# Mutational analysis of an antibody Fv against a bacterial XRE family regulator

The site on this bacterial XRE family transcriptional regulator sets exposed aliphatic side chains and a tyrosine among charged and polar groups. A binder must cover the nonpolar surface without stranding those groups, which pay a price if they lose water and find no new partner. All structures and binding effects described here are computed, and would need confirming by experiment.

The target sequence is: MGLDQVIGKNIKAFREHLNYTQQEISDYLGISQPAYVKYEKGETVVPLEAMEKLASLYNVEEYDLMEENDQLFQTSVACAYRKTGNVGDLSQISQFQKIVKNYIQMCDELEK

The starting Fv is: VH: EVQLVESGGGLVQPGGSLRLSCAASGFTFSRTHMSWVRQAPGKGLEWVSLITYEGSTYYADSVKGRFIISRDNSKNTLYLQMNSLRAEDTAVYYCARVVPYSPLDVWGQGTTVTVSS VL: DIQLTQSPSFLSASVGDRVTITCRASQGNDSYVAWYQQKPGKAPKLLIYGTSALHSGVPSRFSGSGSGTEFKLTISSLQPEDFATYYCQQEDSSYPLTFGQGTRLEIK

Predicted starting complex, target first:
Amino acid sequence: MGLDQVIGKNIKAFREHLNYTQQEISDYLGISQPAYVKYEKGETVVPLEAMEKLASLYNVEEYDLMEENDQLFQTSVACAYRKTGNVGDLSQISQFQKIVKNYIQMCDELEK
Amino acid sequence: EVQLVESGGGLVQPGGSLRLSCAASGFTFSRTHMSWVRQAPGKGLEWVSLITYEGSTYYADSVKGRFIISRDNSKNTLYLQMNSLRAEDTAVYYCARVVPYSPLDVWGQGTTVTVSS
Amino acid sequence: DIQLTQSPSFLSASVGDRVTITCRASQGNDSYVAWYQQKPGKAPKLLIYGTSALHSGVPSRFSGSGSGTEFKLTISSLQPEDFATYYCQQEDSSYPLTFGQGTRLEIK
Repeated sequence: MGLDQVIGKNIKAFREHLNYTQQEISDYLGISQPAYVKYEKGETVVPLEAMEKLASLYNVEEYDLMEENDQLFQTSVACAYRKTGNVGDLSQISQFQKIVKNYIQMCDELEK
Repeated sequence: EVQLVESGGGLVQPGGSLRLSCAASGFTFSRTHMSWVRQAPGKGLEWVSLITYEGSTYYADSVKGRFIISRDNSKNTLYLQMNSLRAEDTAVYYCARVVPYSPLDVWGQGTTVTVSS
Repeated sequence: DIQLTQSPSFLSASVGDRVTITCRASQGNDSYVAWYQQKPGKAPKLLIYGTSALHSGVPSRFSGSGSGTEFKLTISSLQPEDFATYYCQQEDSSYPLTFGQGTRLEIK
């Protein structure tokens, strides 16, 4: 399976798991919804800038979006922000999750 | 500004050892894969080693068993311990940041290792 | 292991020319390539990733294409600052990361 298809499957799975629409994600990325749909179908290369924003939103590492790994969802669940029926500023949610993940990792490193 | 600065290169006799360092700044080092790439005088690029953000290590066959890549996330520093050096290890050694798709988007200036009697 | 062979090894062209450099992989699969530019005495710079995506700050005259075992870097209108050696690199999530042998581009 091609890398674009793996990435497409992963970002689609995260979006659906967190109950975001394709329009909400495309707005967050600053692209049209049809362009975003092509990412999910594996038809176009996802730019590194979009990979970074999606990884931050989904509270995973960018590299993990390229892997077929069922544990990916388990890693993100503890820190992931779930949509509660309101459309919020996904950029702020993404930034908050990134800060929390960095703090937890720093605490883990200092404990060792 | 993203920066990588290598150090530790020098002249060494065959069979000797050197430790290269790469100081990183301007990005979250602990969440990034890092790699060493070398270039012998007048030759092309040769991948040497990679360490993932989780700490898994990979080596080119030409250096496996002799070189050890490591990282110290508290110091934002990547290392390459080079043992049992050979004349063919003579090269400029670059450290580089590995991003998704596995390209090397940021490179250091390089440090020169010369293995000669 | 996949080996990458670039052609031509050396190319001379004039300012304004369209230039194409080819990278061939020894095995075909769903591989991706990156392209780098290296000037004498300097570290390489990333130009293209994911076969066709332009890296930030790279002029739009550079483009990448290809699939399977054959990949191409194209410079649509050669500029004097494009004198350099160009390398392709295999981008699979598998290791090792393999480079082509390089293509030296000189401007007449």

Antibody residues are marked HC (heavy chain) or LC (light chain) and numbered sequentially along each chain; unmarked residues belong to the target. Each mutant is built from, and compared with, the best design so far, called the working design.

## HC H33A

In silico, the affinity of HC H33A falls far below that of the starting design. HC His33, in CDR-H1, lies against Tyr63 and hydrogen bonds to it through the main chain. The mutant cannot be placed reliably on the target. Since alanine keeps that main chain, the missing ring is the likelier cause.

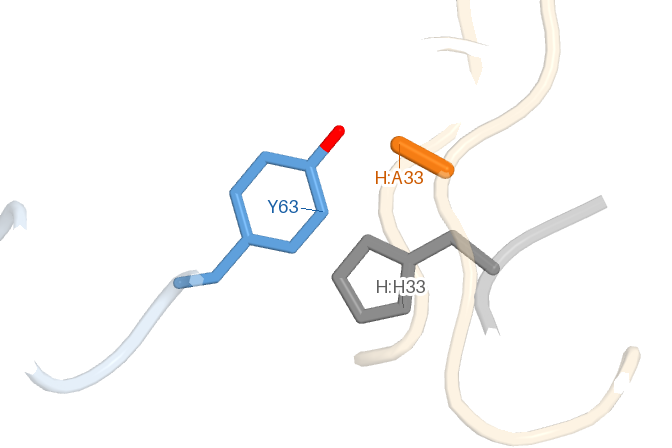
HC H33A beside Tyr63, with the old side chain in gray, the new one in orange and the target in blue. Dashes in these pictures mark polar contacts in a single prediction; some don't hold up in repeat predictions, and the text doesn't count them.

## HC Y101L

Once HC Y101L is introduced, the Fv is predicted to be a much weaker binder. HC Tyr101, in CDR-H3, contacts Leu3, Ile7, Val45 and Leu48 and hydrogen bonds to the Val46 backbone. No dependable pose emerges with leucine, which is shorter and lacks a hydroxyl, so hydrophobicity alone seems insufficient.

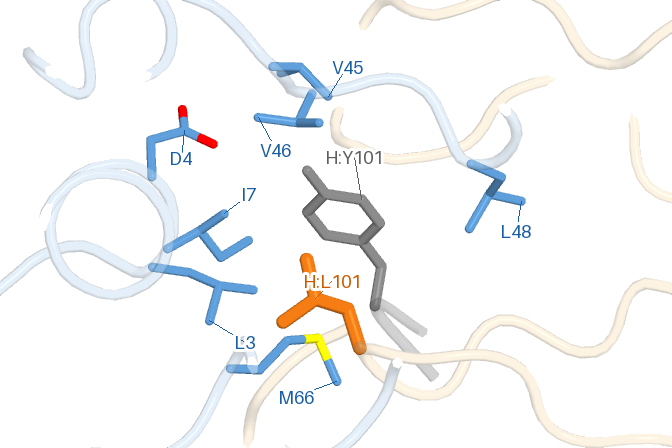
HC Y101L, overlaid on the earlier pose, among Leu3, Ile7, Val45, Val46 and Leu48.

## HC R31L

Modelled engagement of the target by HC R31L wanes sharply. HC Arg31, in CDR-H1, forms a salt bridge with Glu61 and hydrogen bonds to Asn102, Gln105 and the Lys101 backbone. Leucine can supply none of these bonds, which probably explains why the mutant finds no settled pose.

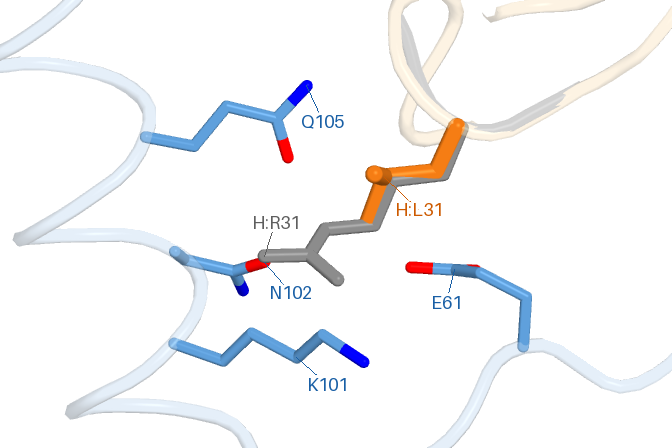
HC R31L, overlaid on the earlier pose, with Glu61, Lys101, Asn102 and Gln105.

## LC Y49T

Mutant LC Y49T shows a large computed loss in affinity. Although a framework residue, LC Tyr49 covers Pro47 and Leu48 and hydrogen bonds to the Leu48 backbone. The mutant's placement is uncertain, but threonine's hydroxyl presumably sits too near its own main chain to reach the same partner.

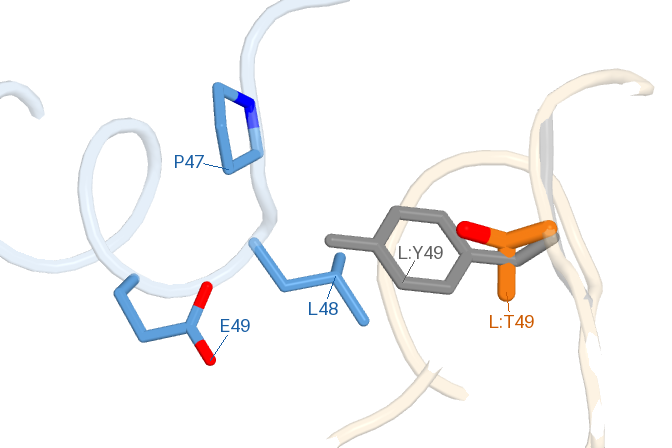
LC Y49T, overlaid on the earlier pose, near Pro47, Leu48 and Glu49.

## HC Y101E/LC A53L

Between HC Y101E/LC A53L and the working design, the predicted advantage lies heavily with the working design. Glutamate brings a charge to the aliphatic patch that HC Tyr101 occupies, while leucine enlarges LC Ala53, a CDR-L2 residue that only grazes Val45. No reliable pose results. Losing the tyrosine could suffice, but the two effects cannot be separated.

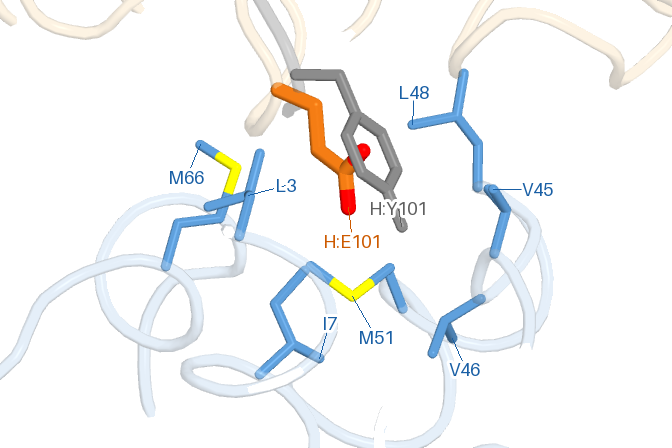
HC Y101E, overlaid on the earlier pose, with Leu3, Ile7, Val45 and Leu48.

## HC V99F/Y101R

With HC V99F/Y101R applied, binding is expected to be greatly reduced. HC Val99 ordinarily rests on Leu48, as does HC Tyr101. Phenylalanine may crowd this surface and arginine may be too polar for it, but the binding mode is unresolved and neither mutation can be singled out.

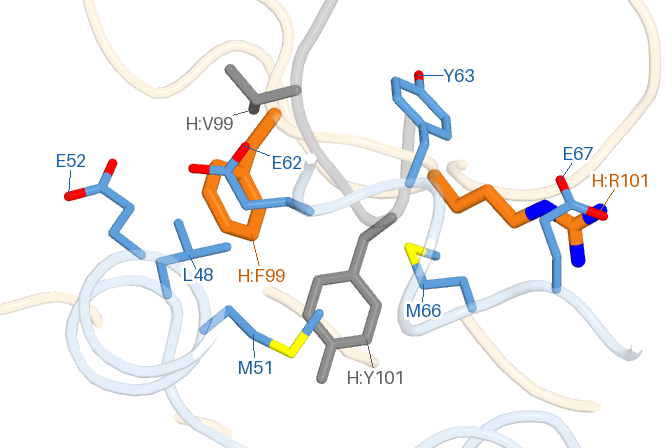
HC V99F/Y101R with nearby target residues, including Leu48, Met51, Glu62, Tyr63 and Met66.

## HC P103T/LC A53V

The computed affinity of HC P103T/LC A53V improves on that of the working design. HC position 103, in CDR-H3, makes no lasting target contact as proline or threonine, whereas LC Val53 now packs against Val45, which alanine scarcely reached. Elsewhere, HC Pro100 loses contact with Tyr63, and LC Tyr32 loses its hydrogen bond to the Asp4 backbone. The added nonpolar contact is a plausible source of the gain, though neither mutation is tested alone. Both enter the working design.

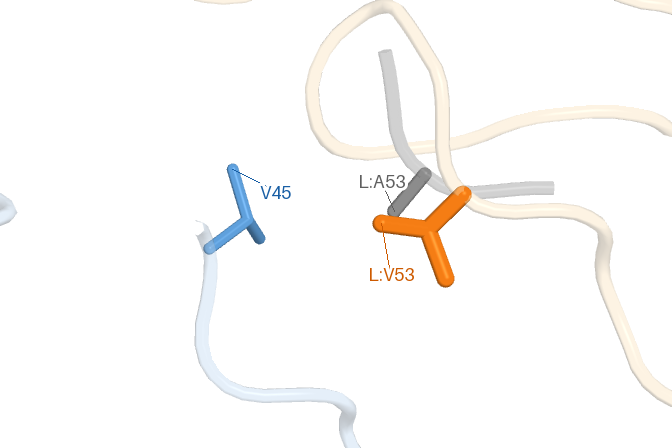
LC A53V beside Val45.

## LC Y32K

Introducing LC Y32K makes the Fv a tighter binder in the model. LC Tyr32, in CDR-L1, contacts Leu3, Asp4 and Val45 and hydrogen bonds to Asp4. Lysine still touches Val45 and forms a salt bridge with Asp4. This charge pairing apparently outweighs the lost ring, even as HC Arg31 gives up its packing on Lys101 and its hydrogen bond to Gln105. The mutation is carried forward.

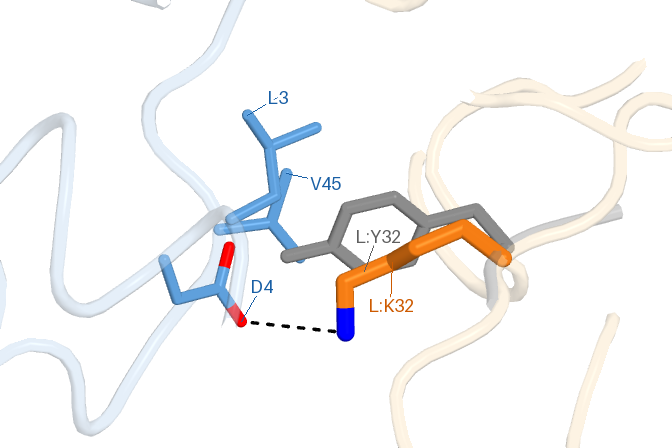
LC Y32K with Leu3, Asp4 and Val45.

## LC N29I

Predicted engagement by LC N29I persists essentially unchanged. Neither asparagine nor isoleucine at this CDR-L1 position holds a contact with the target. HC Arg31 regains its packing on Lys101 without evident benefit, and the mutation is not kept.

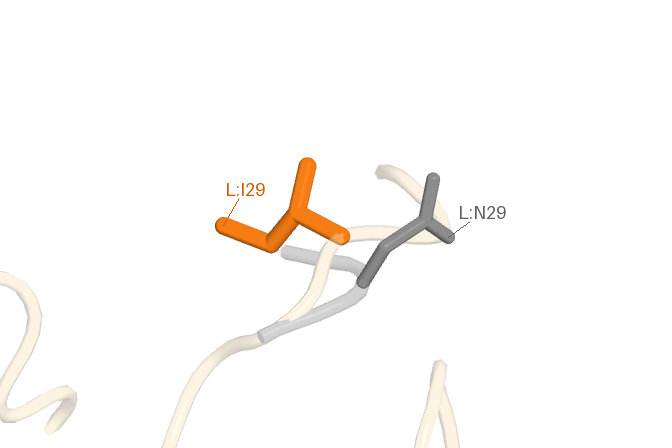
LC N29I, with no target residue close enough to be drawn.

## HC P100T

Evaluated against the target, HC P100T shows a severe predicted loss in affinity. HC Pro100, in CDR-H3, nestles against Leu48, Met51, Glu62 and Met66, whereas threonine reaches only Met66. Proline's nonpolar ring probably both fits this surface and stiffens the loop that presents HC Tyr101.

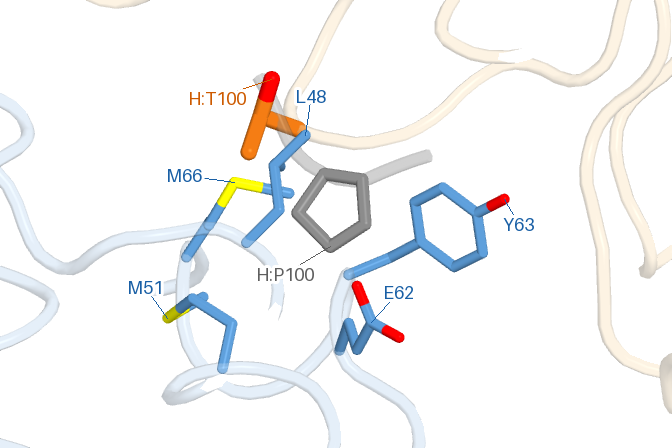
HC P100T among Leu48, Met51, Glu62, Tyr63 and Met66.

## HC T32F

HC T32F and the working design are tied in modelled binding. Threonine and phenylalanine at this CDR-H1 position both merely brush Tyr63, so the larger side chain adds little, although HC Arg31 again packs on Lys101. The working design retains threonine.

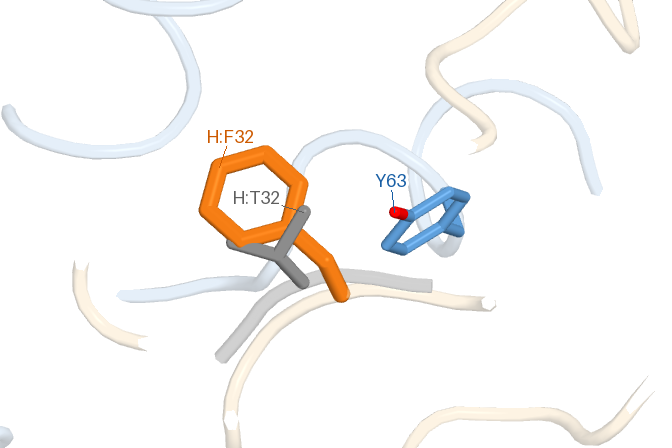
HC T32F near Tyr63.

## HC Y53W/Y101R

With HC Y53W/Y101R in place, predicted binding is much reduced. In CDR-H2, tryptophan preserves the packing of HC Tyr53 on Glu61 and Tyr63 but not its hydrogen bond to Asp64. HC Arg101 touches Leu3 and Val45 and pairs with Asp4, but relinquishes Ile7, Val46 and Leu48, including the backbone hydrogen bond. LC Lys32 also leaves Val45. The new salt bridge seems poor compensation, though either mutation may contribute to the loss.

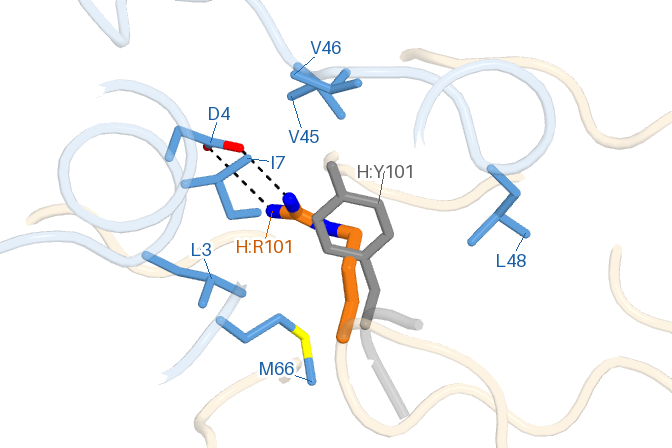
HC Y101R with Leu3, Asp4, Ile7, Val45, Val46 and Leu48.

## HC Y101H

In silico, the affinity of HC Y101H declines steeply relative to the working design. Histidine only skims Leu3, Val45, Val46, Leu48 and Met66, the hydrogen bond to Val46 disappears, and LC Lys32 loses Val45. A smaller, more polar ring appears no more adequate than leucine, suggesting that the patch needs tyrosine's reach and nonpolar face together.

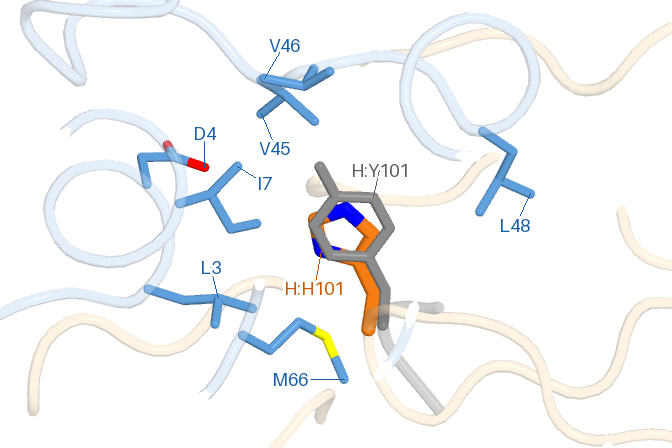
HC Y101H among Leu3, Val45, Val46, Leu48 and Met66.

## LC Y49V

Once LC Y49V is introduced, the Fv is expected to bind far more weakly. As with threonine, no trustworthy pose is found. Both short, branched residues presumably fall short of the tyrosine's contacts with Pro47 and Leu48, regardless of their polarity.

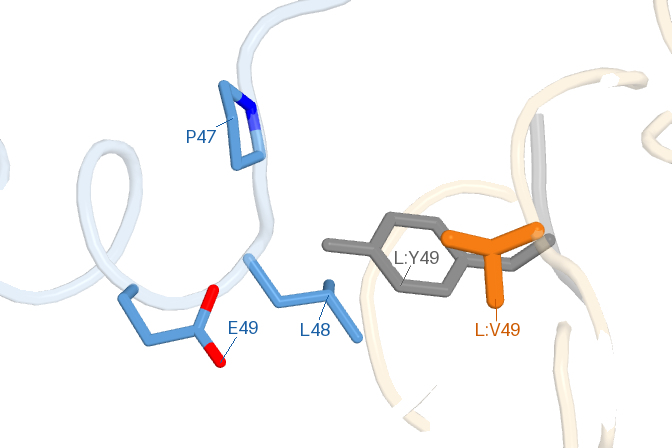
LC Y49V, overlaid on the earlier pose, near Pro47, Leu48 and Glu49.

## HC S30G

Computed engagement by HC S30G wanes. Serine and glycine at this CDR-H1 position each make only marginal contact with Gln105. HC Asn73 gains a hydrogen bond to Glu109 and HC Arg31 packs on Lys101, but the main-chain bond from HC His33 to Tyr63 is lost. Glycine's flexibility may unsettle the loop.

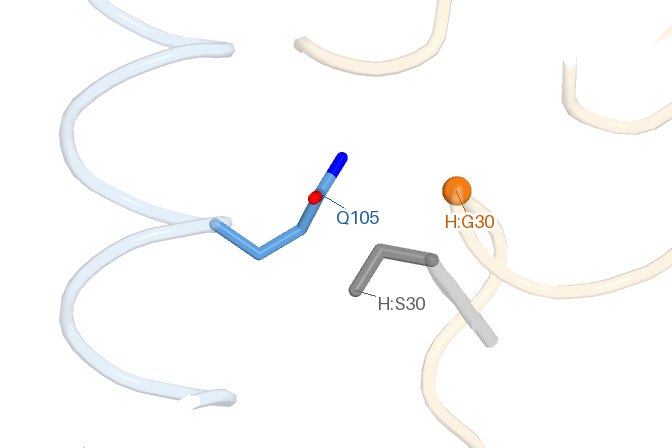
HC S30G near Gln105.

## HC V98T

Mutant HC V98T shows no appreciable change in predicted affinity. This CDR-H3 position hydrogen bonds to Tyr63 through its main chain, which the similarly shaped threonine does equally well. HC Pro100 recovers its contact with Tyr63, but the mutation is not adopted.

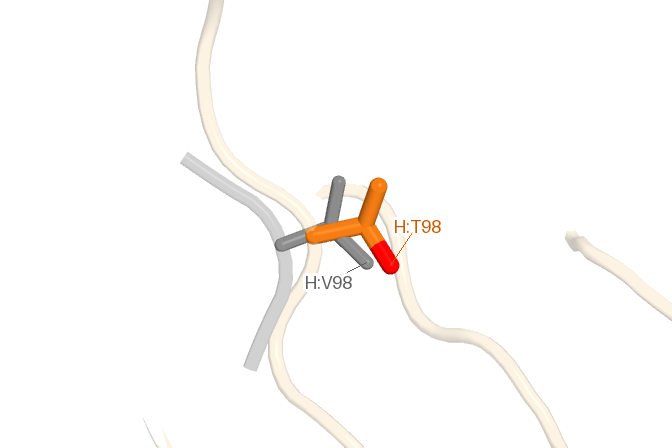
HC V98T, with no target residue near enough to be shown.

## LC E91N

Between LC E91N and the working design, the modelled advantage goes to the mutant. Neither residue at this CDR-L3 position makes a stable target contact, although HC Arg31 recovers its packing on Lys101 and its hydrogen bond to that residue's backbone. Local contacts do not explain the gain, but removing a negative charge may ease approach to a site rich in carboxylates. The mutation joins the working design.

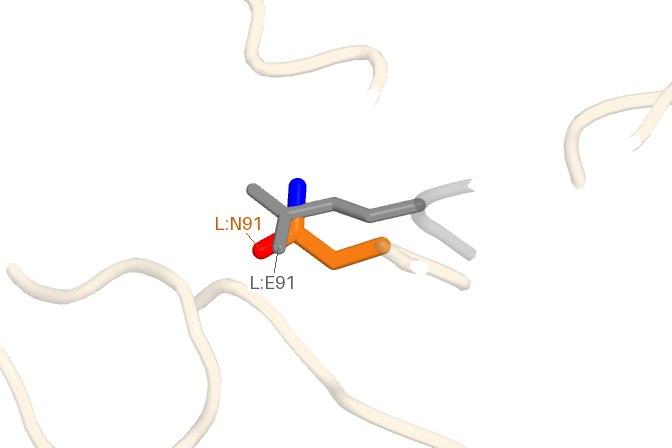
LC E91N, with no target residue within drawing range.

## LC S56R

With LC S56R applied, binding is predicted to be reduced. LC Ser56, in CDR-L2, lies at the fringe of Glu49, and arginine stays just as peripheral, forming no salt bridge. The contacts leave the loss unexplained, and serine is retained.

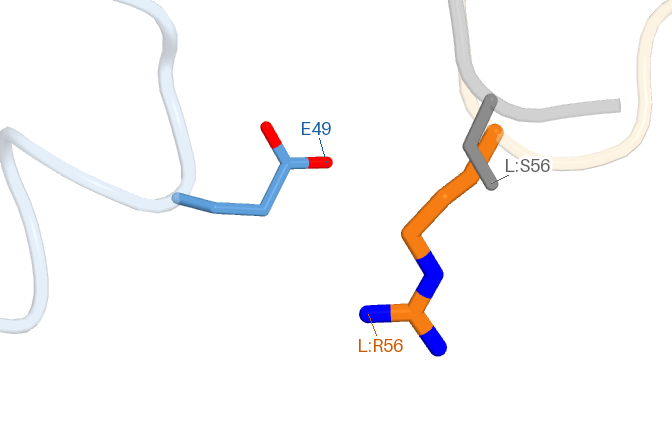
LC S56R near Glu49.

## The final design and the requirements of the site

The best design overall combines HC P103T with LC Y32K/A53V/E91N. It is predicted to bind far better than the starting Fv, through a confidently modelled interface.

Its sequence is: VH: EVQLVESGGGLVQPGGSLRLSCAASGFTFSRTHMSWVRQAPGKGLEWVSLITYEGSTYYADSVKGRFIISRDNSKNTLYLQMNSLRAEDTAVYYCARVVPYSTLDVWGQGTTVTVSS VL: DIQLTQSPSFLSASVGDRVTITCRASQGNDSKVAWYQQKPGKAPKLLIYGTSVLHSGVPSRFSGSGSGTEFKLTISSLQPEDFATYYCQQNDSSYPLTFGQGTRLEIK

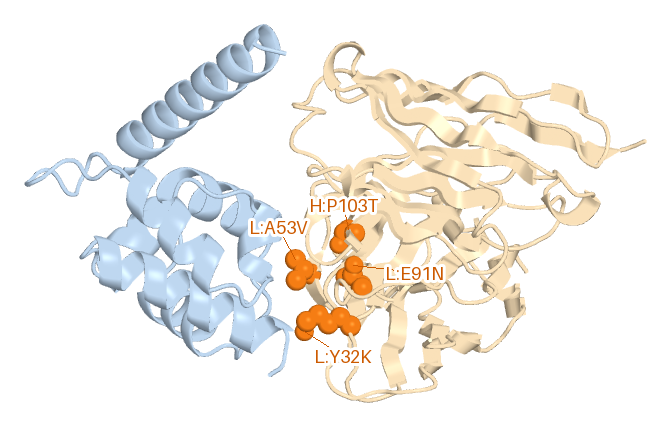
The final complex, with the target in pale blue, the binder in pale orange and the side chains that differ from the start as orange spheres.

The predictions favor a nonpolar core that also satisfies the target's backbone. Tyrosine is preferred at HC 101, covering Leu3, Ile7, Val45 and Leu48 while bonding to Val46, and at LC 49, over Pro47 and Leu48. Proline at HC 100 suits the surface around Met51 and Met66, and histidine at HC 33 suits Tyr63. Valine at LC 53 extends the core to Val45, although its benefit is seen only together with HC P103T.

Around this core, the models favor positive charges with definite partners: HC Arg31 with Glu61 and its polar neighbors, and LC Lys32 with Asp4. They also prefer neutral asparagine to glutamate at LC 91. They disfavor smaller or charged replacements for the core rings, leucine at HC 31, glycine at HC 30 and an unpaired arginine at LC 56, while the mutations tried at LC 29, HC 32 and HC 98 make little predicted difference.